Nanobody variants against a Clan AA aspartic protease

Target, a Clan AA aspartic protease from the TACK group: MPVRVKVFIESILSNKRINTLALLNTGFTSEELDVHIPKNLAEKLSLWPPPQNSILEIMDTVGGNILSYVVPRSIRLKVVEDDRESKTLICNAVITLHEEEVLLSDAVIEELEIEILSPKTGYWRFKGEDKIRRSHI

Starting nanobody, numbered sequentially along the chain: EVQLVESGGGLVQPGGSLTLSCAASGFTFSDYIMAWYRQAPGKKRELVAAILSDGRRAYMDSVKGRFTISRDNAKNSVYLQMNSLRAEDTAVYYCARWNPYYNVVDSWGQGTLVTVSS

Predicted structure:
Amino acid sequence: MPVRVKVFIESILSNKRINTLALLNTGFTSEELDVHIPKNLAEKLSLWPPPQNSILEIMDTVGGNILSYVVPRSIRLKVVEDDRESKTLICNAVITLHEEEVLLSDAVIEELEIEILSPKTGYWRFKGEDKIRRSHI
Amino acid sequence: EVQLVESGGGLVQPGGSLTLSCAASGFTFSDYIMAWYRQAPGKKRELVAAILSDGRRAYMDSVKGRFTISRDNAKNSVYLQMNSLRAEDTAVYYCARWNPYYNVVDSWGQGTLVTVSS
Repeated sequence: MPVRVKVFIESILSNKRINTLALLNTGFTSEELDVHIPKNLAEKLSLWPPPQNSILEIMDTVGGNILSYVVPRSIRLKVVEDDRESKTLICNAVITLHEEEVLLSDAVIEELEIEILSPKTGYWRFKGEDKIRRSHI
Repeated sequence: EVQLVESGGGLVQPGGSLTLSCAASGFTFSDYIMAWYRQAPGKKRELVAAILSDGRRAYMDSVKGRFTISRDNAKNSVYLQMNSLRAEDTAVYYCARWNPYYNVVDSWGQGTLVTVSS
């Protein structure tokens, strides 16, 4: 069972905002604070079409390598729960053409201090807390 | 009719160089992302390099620093300069047109074989 958390995302470039679910993707191994943004959400954030400073990259995935656009340091992201929020990170928006979910890189998960307790059952917590939280659907 | 015709493949020794060319016709070339894919025997076809109409380009990690993709919109052509070739670069190389509206490759060339061997 994949782990999904509620996130708030704001574009630094446009000040547009979304609330959505993000998948904690342990296979997204970037050392950078990368957040994958589906094209349709990038449009809502006015990050599509990608700005001139965006970088074109070919990324390896389990399904093969794919073309992506990277807009550096273009979004603010935090995890939002009913009782608290994470700290806010400035992240790179990684926009691909076929992925439909928001994905957090391993670096983002670590910096937000999130522990995935059970990918099978969807349990997670903020590091250092006793409260166990469950994946959203 | 959309046509993509590759040329420039051949046999080359390790450390050698080749230039692949792709002549395109039947569409407004400058509107499309162009790409090179390759397929080694028994392996999936993989994206090697891509170039946008504005000249931005990307490469798979294993070819960065060795391969250069370029395009000439006046000649409706895309090129792949391959330097410092290695045995693992042996493959059939395909020119591809990326349809930005449907967000997929919608046209393929017939391919040109590159063999890197002593």

All structures and changes in binding described here are computational predictions, and none has been checked by experiment.

1. The first mutant combines R56->F and A58->G in the binder's CDR2. R56 hydrogen-bonds to target S54, and A58 rests against target strand residues L56, E57 and I58. The predicted outcome is a large loss of affinity, so the starting design remains the running best. The mutant cannot be placed reliably on the target; removal of a polar side chain, a packed methyl group or both may be responsible.

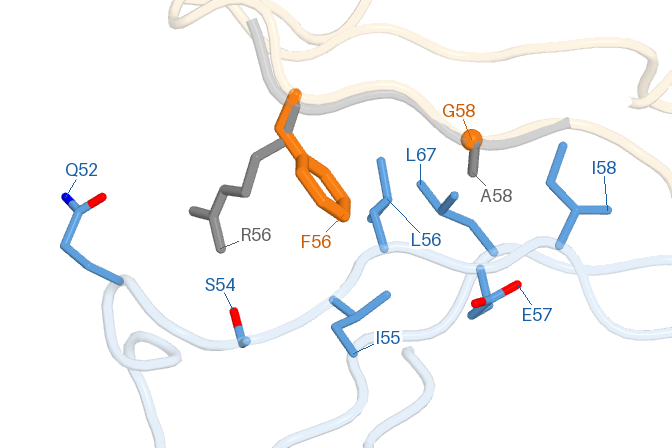
R56->F and A58->G laid onto the earlier pose near target S54, L56, E57 and I58, with old side chains gray, new ones orange and target residues blue. These views use one predicted model apiece and draw its polar contacts as dashes; the text counts only contacts that most of the models share.

2. A58->W enlarges the alanine facing target L56, E57 and I58, while N103->W replaces a CDR3 residue that touches target L97 and hydrogen-bonds to its backbone. Modelled binding is far worse than that of the running best. No dependable complex emerges, possibly because an indole cannot fit where the alanine sits.

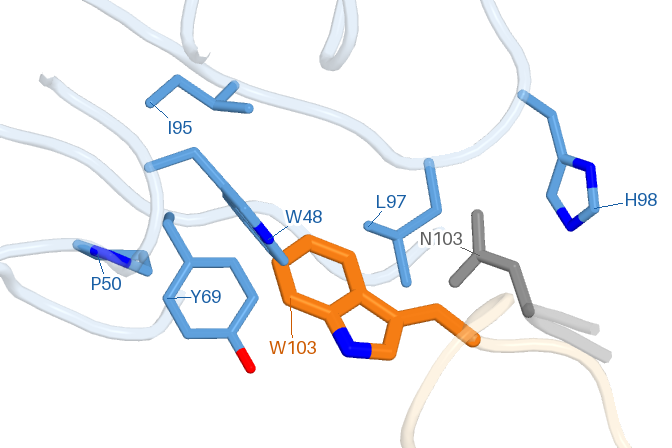
N103->W laid onto the earlier pose near target W48, Y69 and L97.

3. R56->L and N103->Y replace the side chains bonded to target S54 and the target L97 backbone, respectively. The expected effect on affinity is detrimental. The binding geometry is uncertain, so contacts cannot show which replacement is responsible.

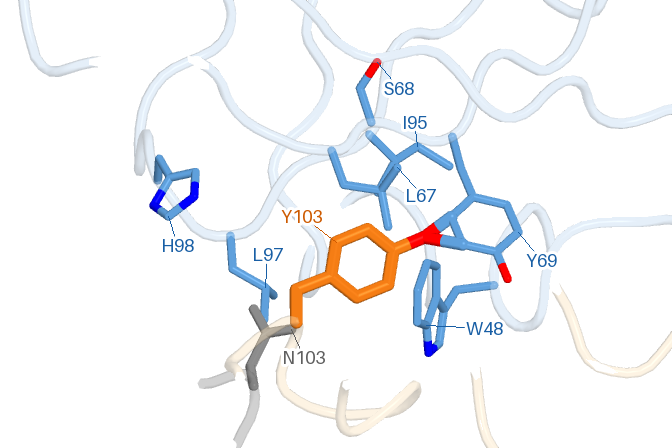
N103->Y with target W48, L67, Y69 and L97.

4. This mutant carries I33->N, R56->N and A58->L. I33, in CDR1, lies against target L67; R56 bonds to target S54, and A58 meets the adjoining strand. If tested, it is predicted to fall far behind the running best. Its placement is unresolved, but a polar amide beside target L67 and crowding at binder position 58 are plausible costs.

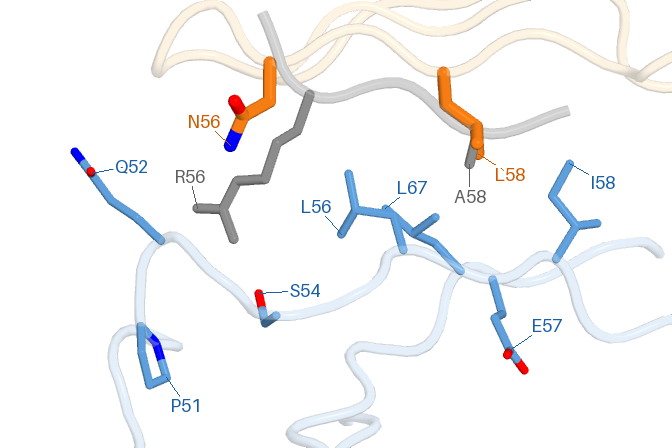
A58->L and R56->N with target S54, L56, E57 and I58.

5. Y59->L alters a CDR2 residue that grazes target I58, and N103->R alters the partner of target L97. The prediction is essentially no change in affinity, and neither replacement is kept. Binder L59 remains peripheral, while R103 lies against target K39 and L97 without the backbone bond. Repulsion from the positively charged lysine may offset the added packing.

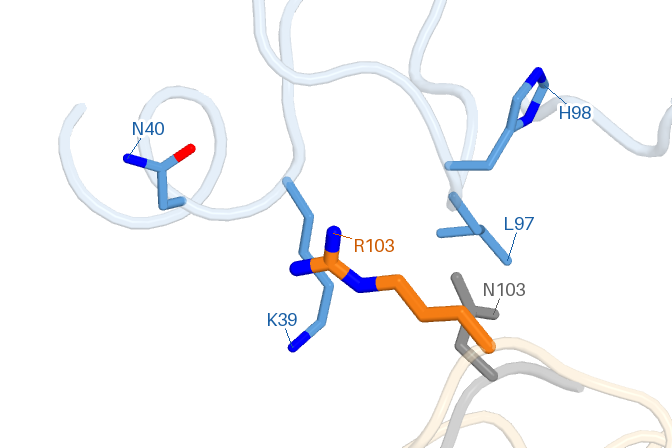
N103->R with target K39 and L97.

6. L52->F changes a CDR2 leucine lying against target L56 and Y69, and N103->G removes the side chain bonded to target L97. Computed binding is worse than that of the running best. Binder F52 keeps the same partners, whereas G103 hardly reaches target L97. The ring may add too little to compensate for lost contact and a more flexible CDR3.

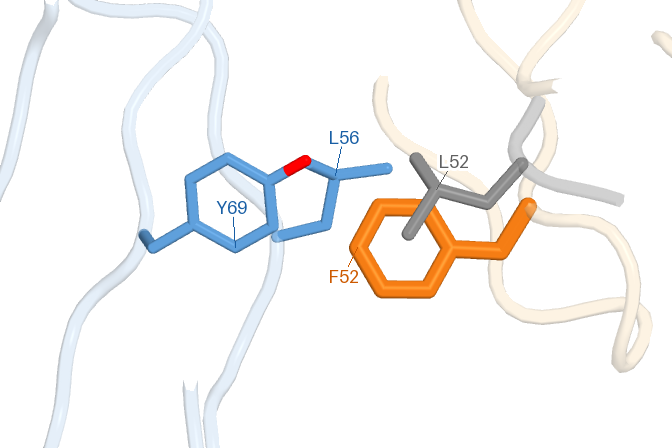
L52->F with target L56 and Y69.

7. R56->W, A58->R and W98->Y are made together. The first two affect contacts with target S54 and the L56–I58 stretch; W98, in CDR3, touches target L97. The predicted effect on affinity is strongly detrimental. No reliable bound arrangement is found, perhaps because CDR2 cannot accommodate the extra bulk against the strand.

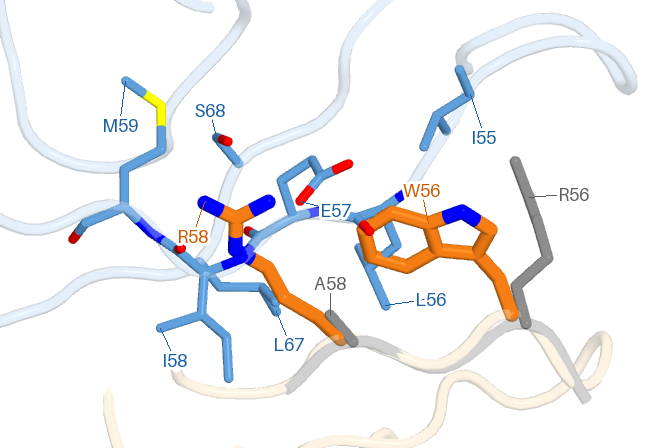
A58->R and R56->W laid onto the earlier pose near target I55, L56, E57 and I58.

8. R57->K in CDR2 and V104->T in CDR3 change residues that only brush target L56 and H98, respectively. In a test, this mutant is expected to come out about level with the running best, which is retained. Binder K57 stays marginal and T104 makes no stable contact, consistent with minor roles. Binder R56 also loses its bond to target S54, suggesting that this bond alone is not decisive.

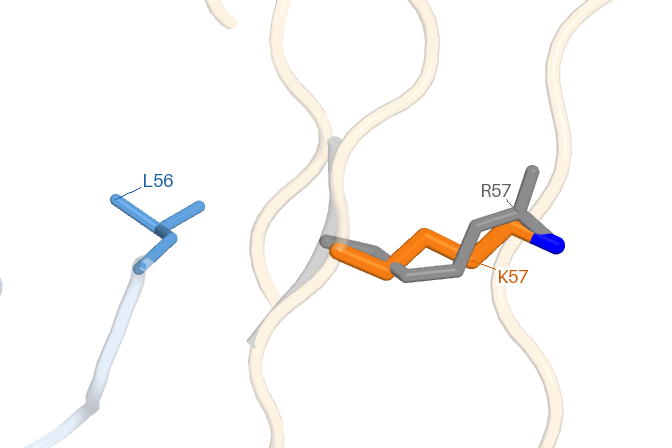
R57->K with target L56.

9. R57->N is paired with N103->F. R57 skims target L56, and N103 bonds to the backbone of target L97. The predicted outcome is a gain of affinity, and this mutant becomes the running best. Binder F103 gives up the hydrogen bond but nestles among target W48, L67, S68, Y69 and L97, while binder W98 shifts from target L97 to L67. Since N57 remains peripheral, burial of the ring in this largely hydrophobic patch is the likelier cause, although it is not tested alone.

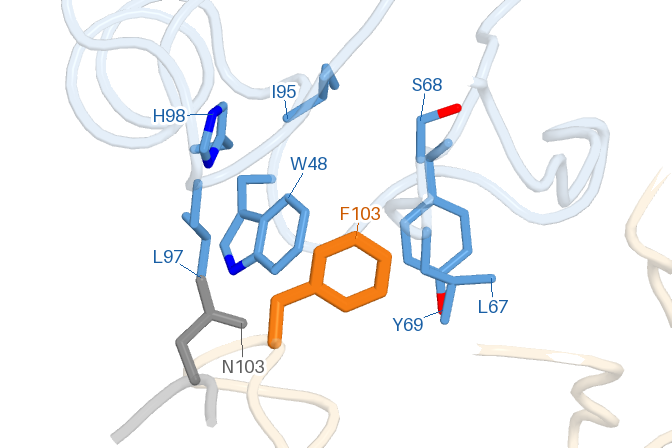
N103->F with target W48, L67, S68, Y69 and L97.

10. The replacements are I33->M, R56->H and Y59->H. I33 contacts target L67, R56 now bonds to the backbone of target Q52 and S54, and Y59 grazes target I58. Predicted binding is much worse than that of the running best. M33 and H59 preserve their positions' contacts, but H56 makes neither bond, and binder F103 loses target L67 and S68. Histidine may be too short to reach the target loop.

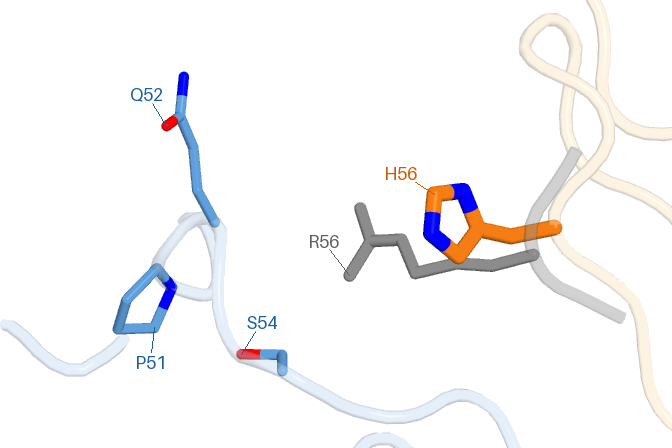
R56->H with target P51, Q52 and S54.

11. I33->L and W98->M change two residues on target L67, while N57->R restores the arginine near target L56. If tested, this mutant is expected to come out ahead of the running best, and all three replacements are carried forward. Binder L33 and M98 both retain target L67, and binder P100 gains a backbone hydrogen bond to target Y69. L33 and F103 of the binder now reach target L56, although F103 leaves target W48 and L97. The reshaped hydrophobic side chains may together let CDR3 settle closer to the strands.

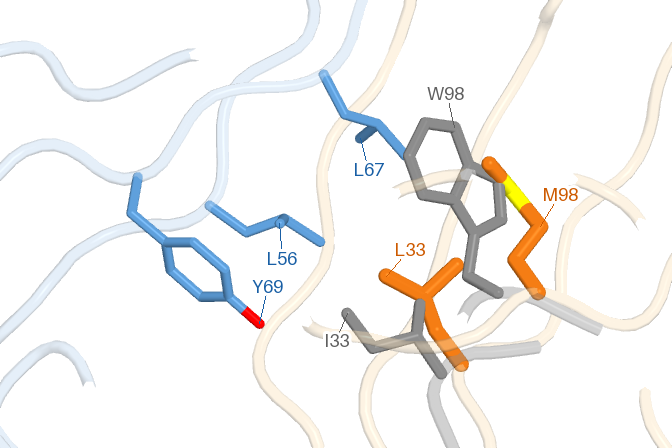
I33->L and W98->M with target L56, L67 and Y69.

12. L33->I reverts the residue touching target L56 and L67, and A58->W replaces the methyl group facing target L56, E57 and I58. The computed effect on affinity is severely detrimental. The mutant has no well-defined docking position. Because isoleucine is accommodated in earlier designs, crowding by tryptophan is the more probable cause.

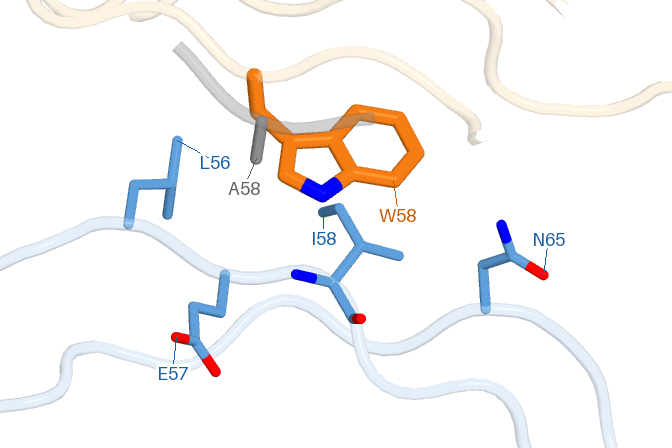
A58->W with target L56, E57, I58 and N65.

13. This mutant combines R56->Y, P100->W and Y102->F. R56 bonds to target S54, the P100 backbone bonds to target Y69, and Y102 lightly touches target L97. A large loss of affinity is predicted. Binder Y56 instead lies on target I55 and L56, W100 meets target W48, and F102 stays marginal. The new packing apparently cannot substitute for the lost hydrogen bonds and proline's restraint on CDR3.

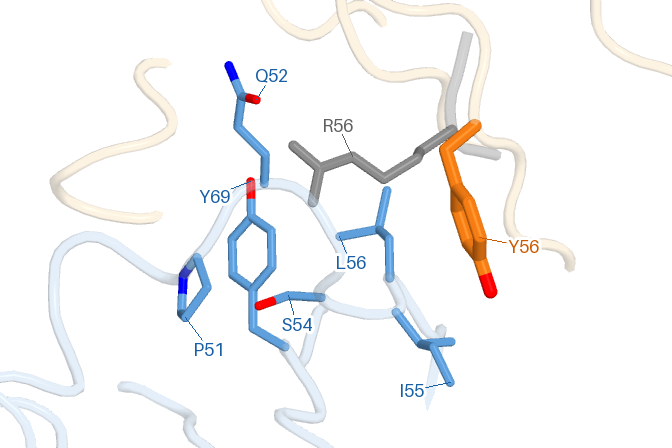
R56->Y with target S54, I55 and L56.

14. R56->G and P100->D replace the hydrogen-bonding partners of target S54 and Y69. Binding is modelled as far weaker than that of the running best. Both new residues make only slight contact, and binder L33 and F103 withdraw from target L56. Binder Y101 gains bonds to target K39 and E43, which seem insufficient to offset the loosened central packing.

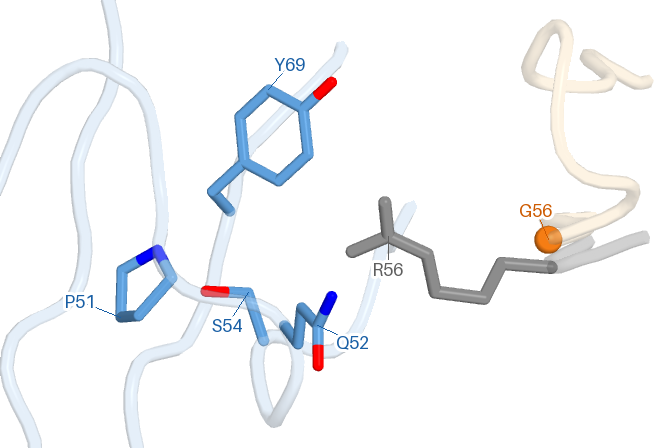
R56->G with target P51, Q52 and S54.

15. R56->Y replaces the arginine bonded to target S54, and M98->W returns tryptophan to a position touching target L67. The expected effect on affinity is highly detrimental. No trustworthy pose is available to explain it, although the result fits the earlier losses whenever binder R56 is replaced.

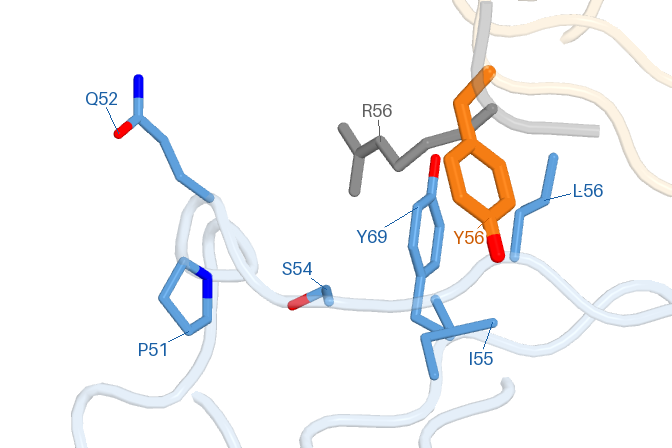
R56->Y with target Q52, S54 and L56.

16. L33->V, L52->W and F103->E alter three residues around target L56 that between them also contact target L67, S68 and Y69. A test is predicted to place this mutant far behind the running best. Its bound orientation is undetermined. A carboxylate in the hydrophobic patch is probably costly, though the two size changes may contribute.

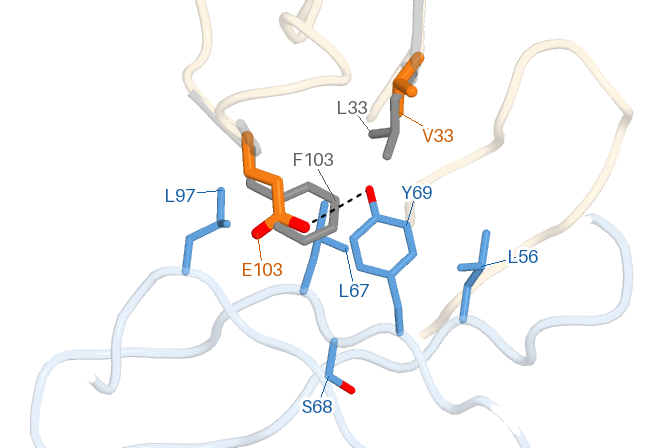
F103->E and L33->V with target L56, L67, S68 and Y69.

17. L33->M changes the leucine on target L56 and L67, and Y102->E changes a tyrosine that brushes target L97. The predicted outcome is a gain of affinity, making this mutant the running best. M33 keeps both partners and E102 remains peripheral; binder F103 regains target L97, while binder A50 loses target L67. Flexible methionine may ease packing, but these small shifts do not clearly explain the gain or assign it to either replacement.

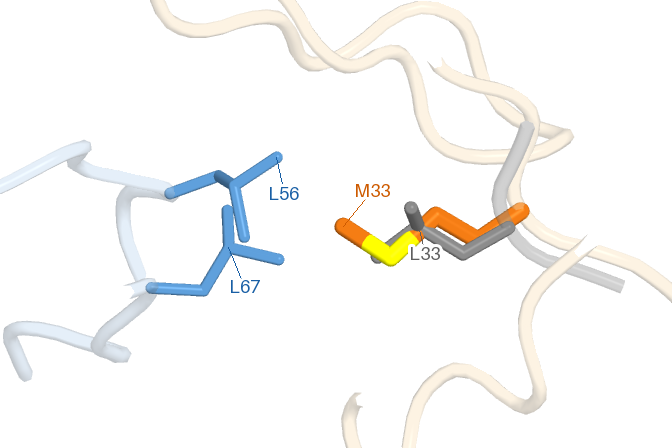
L33->M with target L56 and L67.

18. A58->R is combined with Y59->M. A58 sits against target L56, E57 and I58, and Y59 just reaches target I58. Computed binding is far worse than that of the running best. Binder R58 forms a salt bridge with target E57, but M59 has no persistent contact and M33 loses target L67. The long arginine may displace the binder at a cost greater than the charge pair repays.

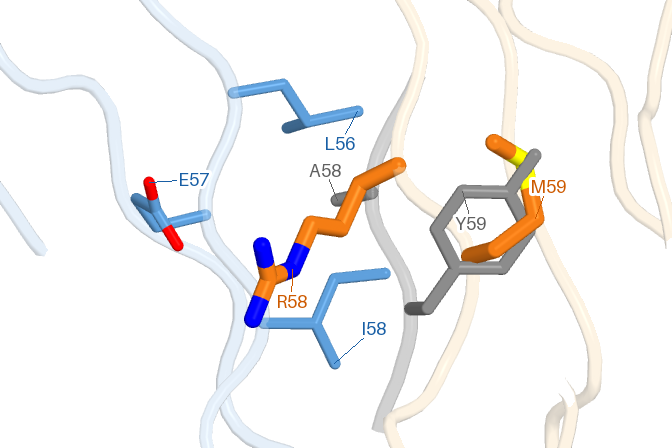
A58->R and Y59->M with target L56, E57 and I58.

The best design overall is mutant 17, which is predicted to bind far better than the start and differs from it by I33->M, W98->M, Y102->E and N103->F.

Final sequence: EVQLVESGGGLVQPGGSLTLSCAASGFTFSDYMMAWYRQAPGKKRELVAAILSDGRRAYMDSVKGRFTISRDNAKNSVYLQMNSLRAEDTAVYYCARMNPYEFVVDSWGQGTLVTVSS

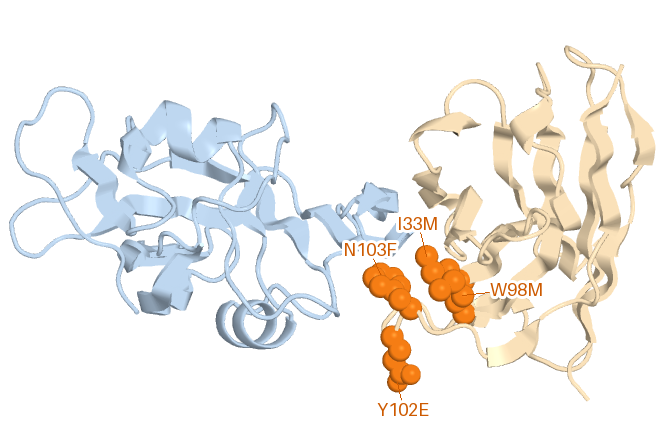
The whole final complex, with the target pale blue, the binder pale orange and side chains that differ from the start as orange spheres.

The predictions favor a binder that covers target L56, L67 and Y69 with hydrophobic side chains: phenylalanine at 103, methionine at 33 and 98, and leucine at 52. Binder Y101 extends this surface to target W48 and P50, and framework L47 contacts target I58 and L67. Hydrogen bonds border the patch, running from binder R56 to target Q52 and S54, and from the backbones of binder L47 and P100 to target N65 and Y69, respectively.

They also favor keeping a long, hydrogen-bonding arginine at binder position 56, a small alanine at 58 and proline at 100, whereas position 57 appears tolerant. The changes to avoid are bulk or glycine at 58, even where a larger residue offers a salt bridge, an acidic residue at 103, and any replacement of R56. Because every mutant carries several replacements, each of these preferences is inferred from combinations.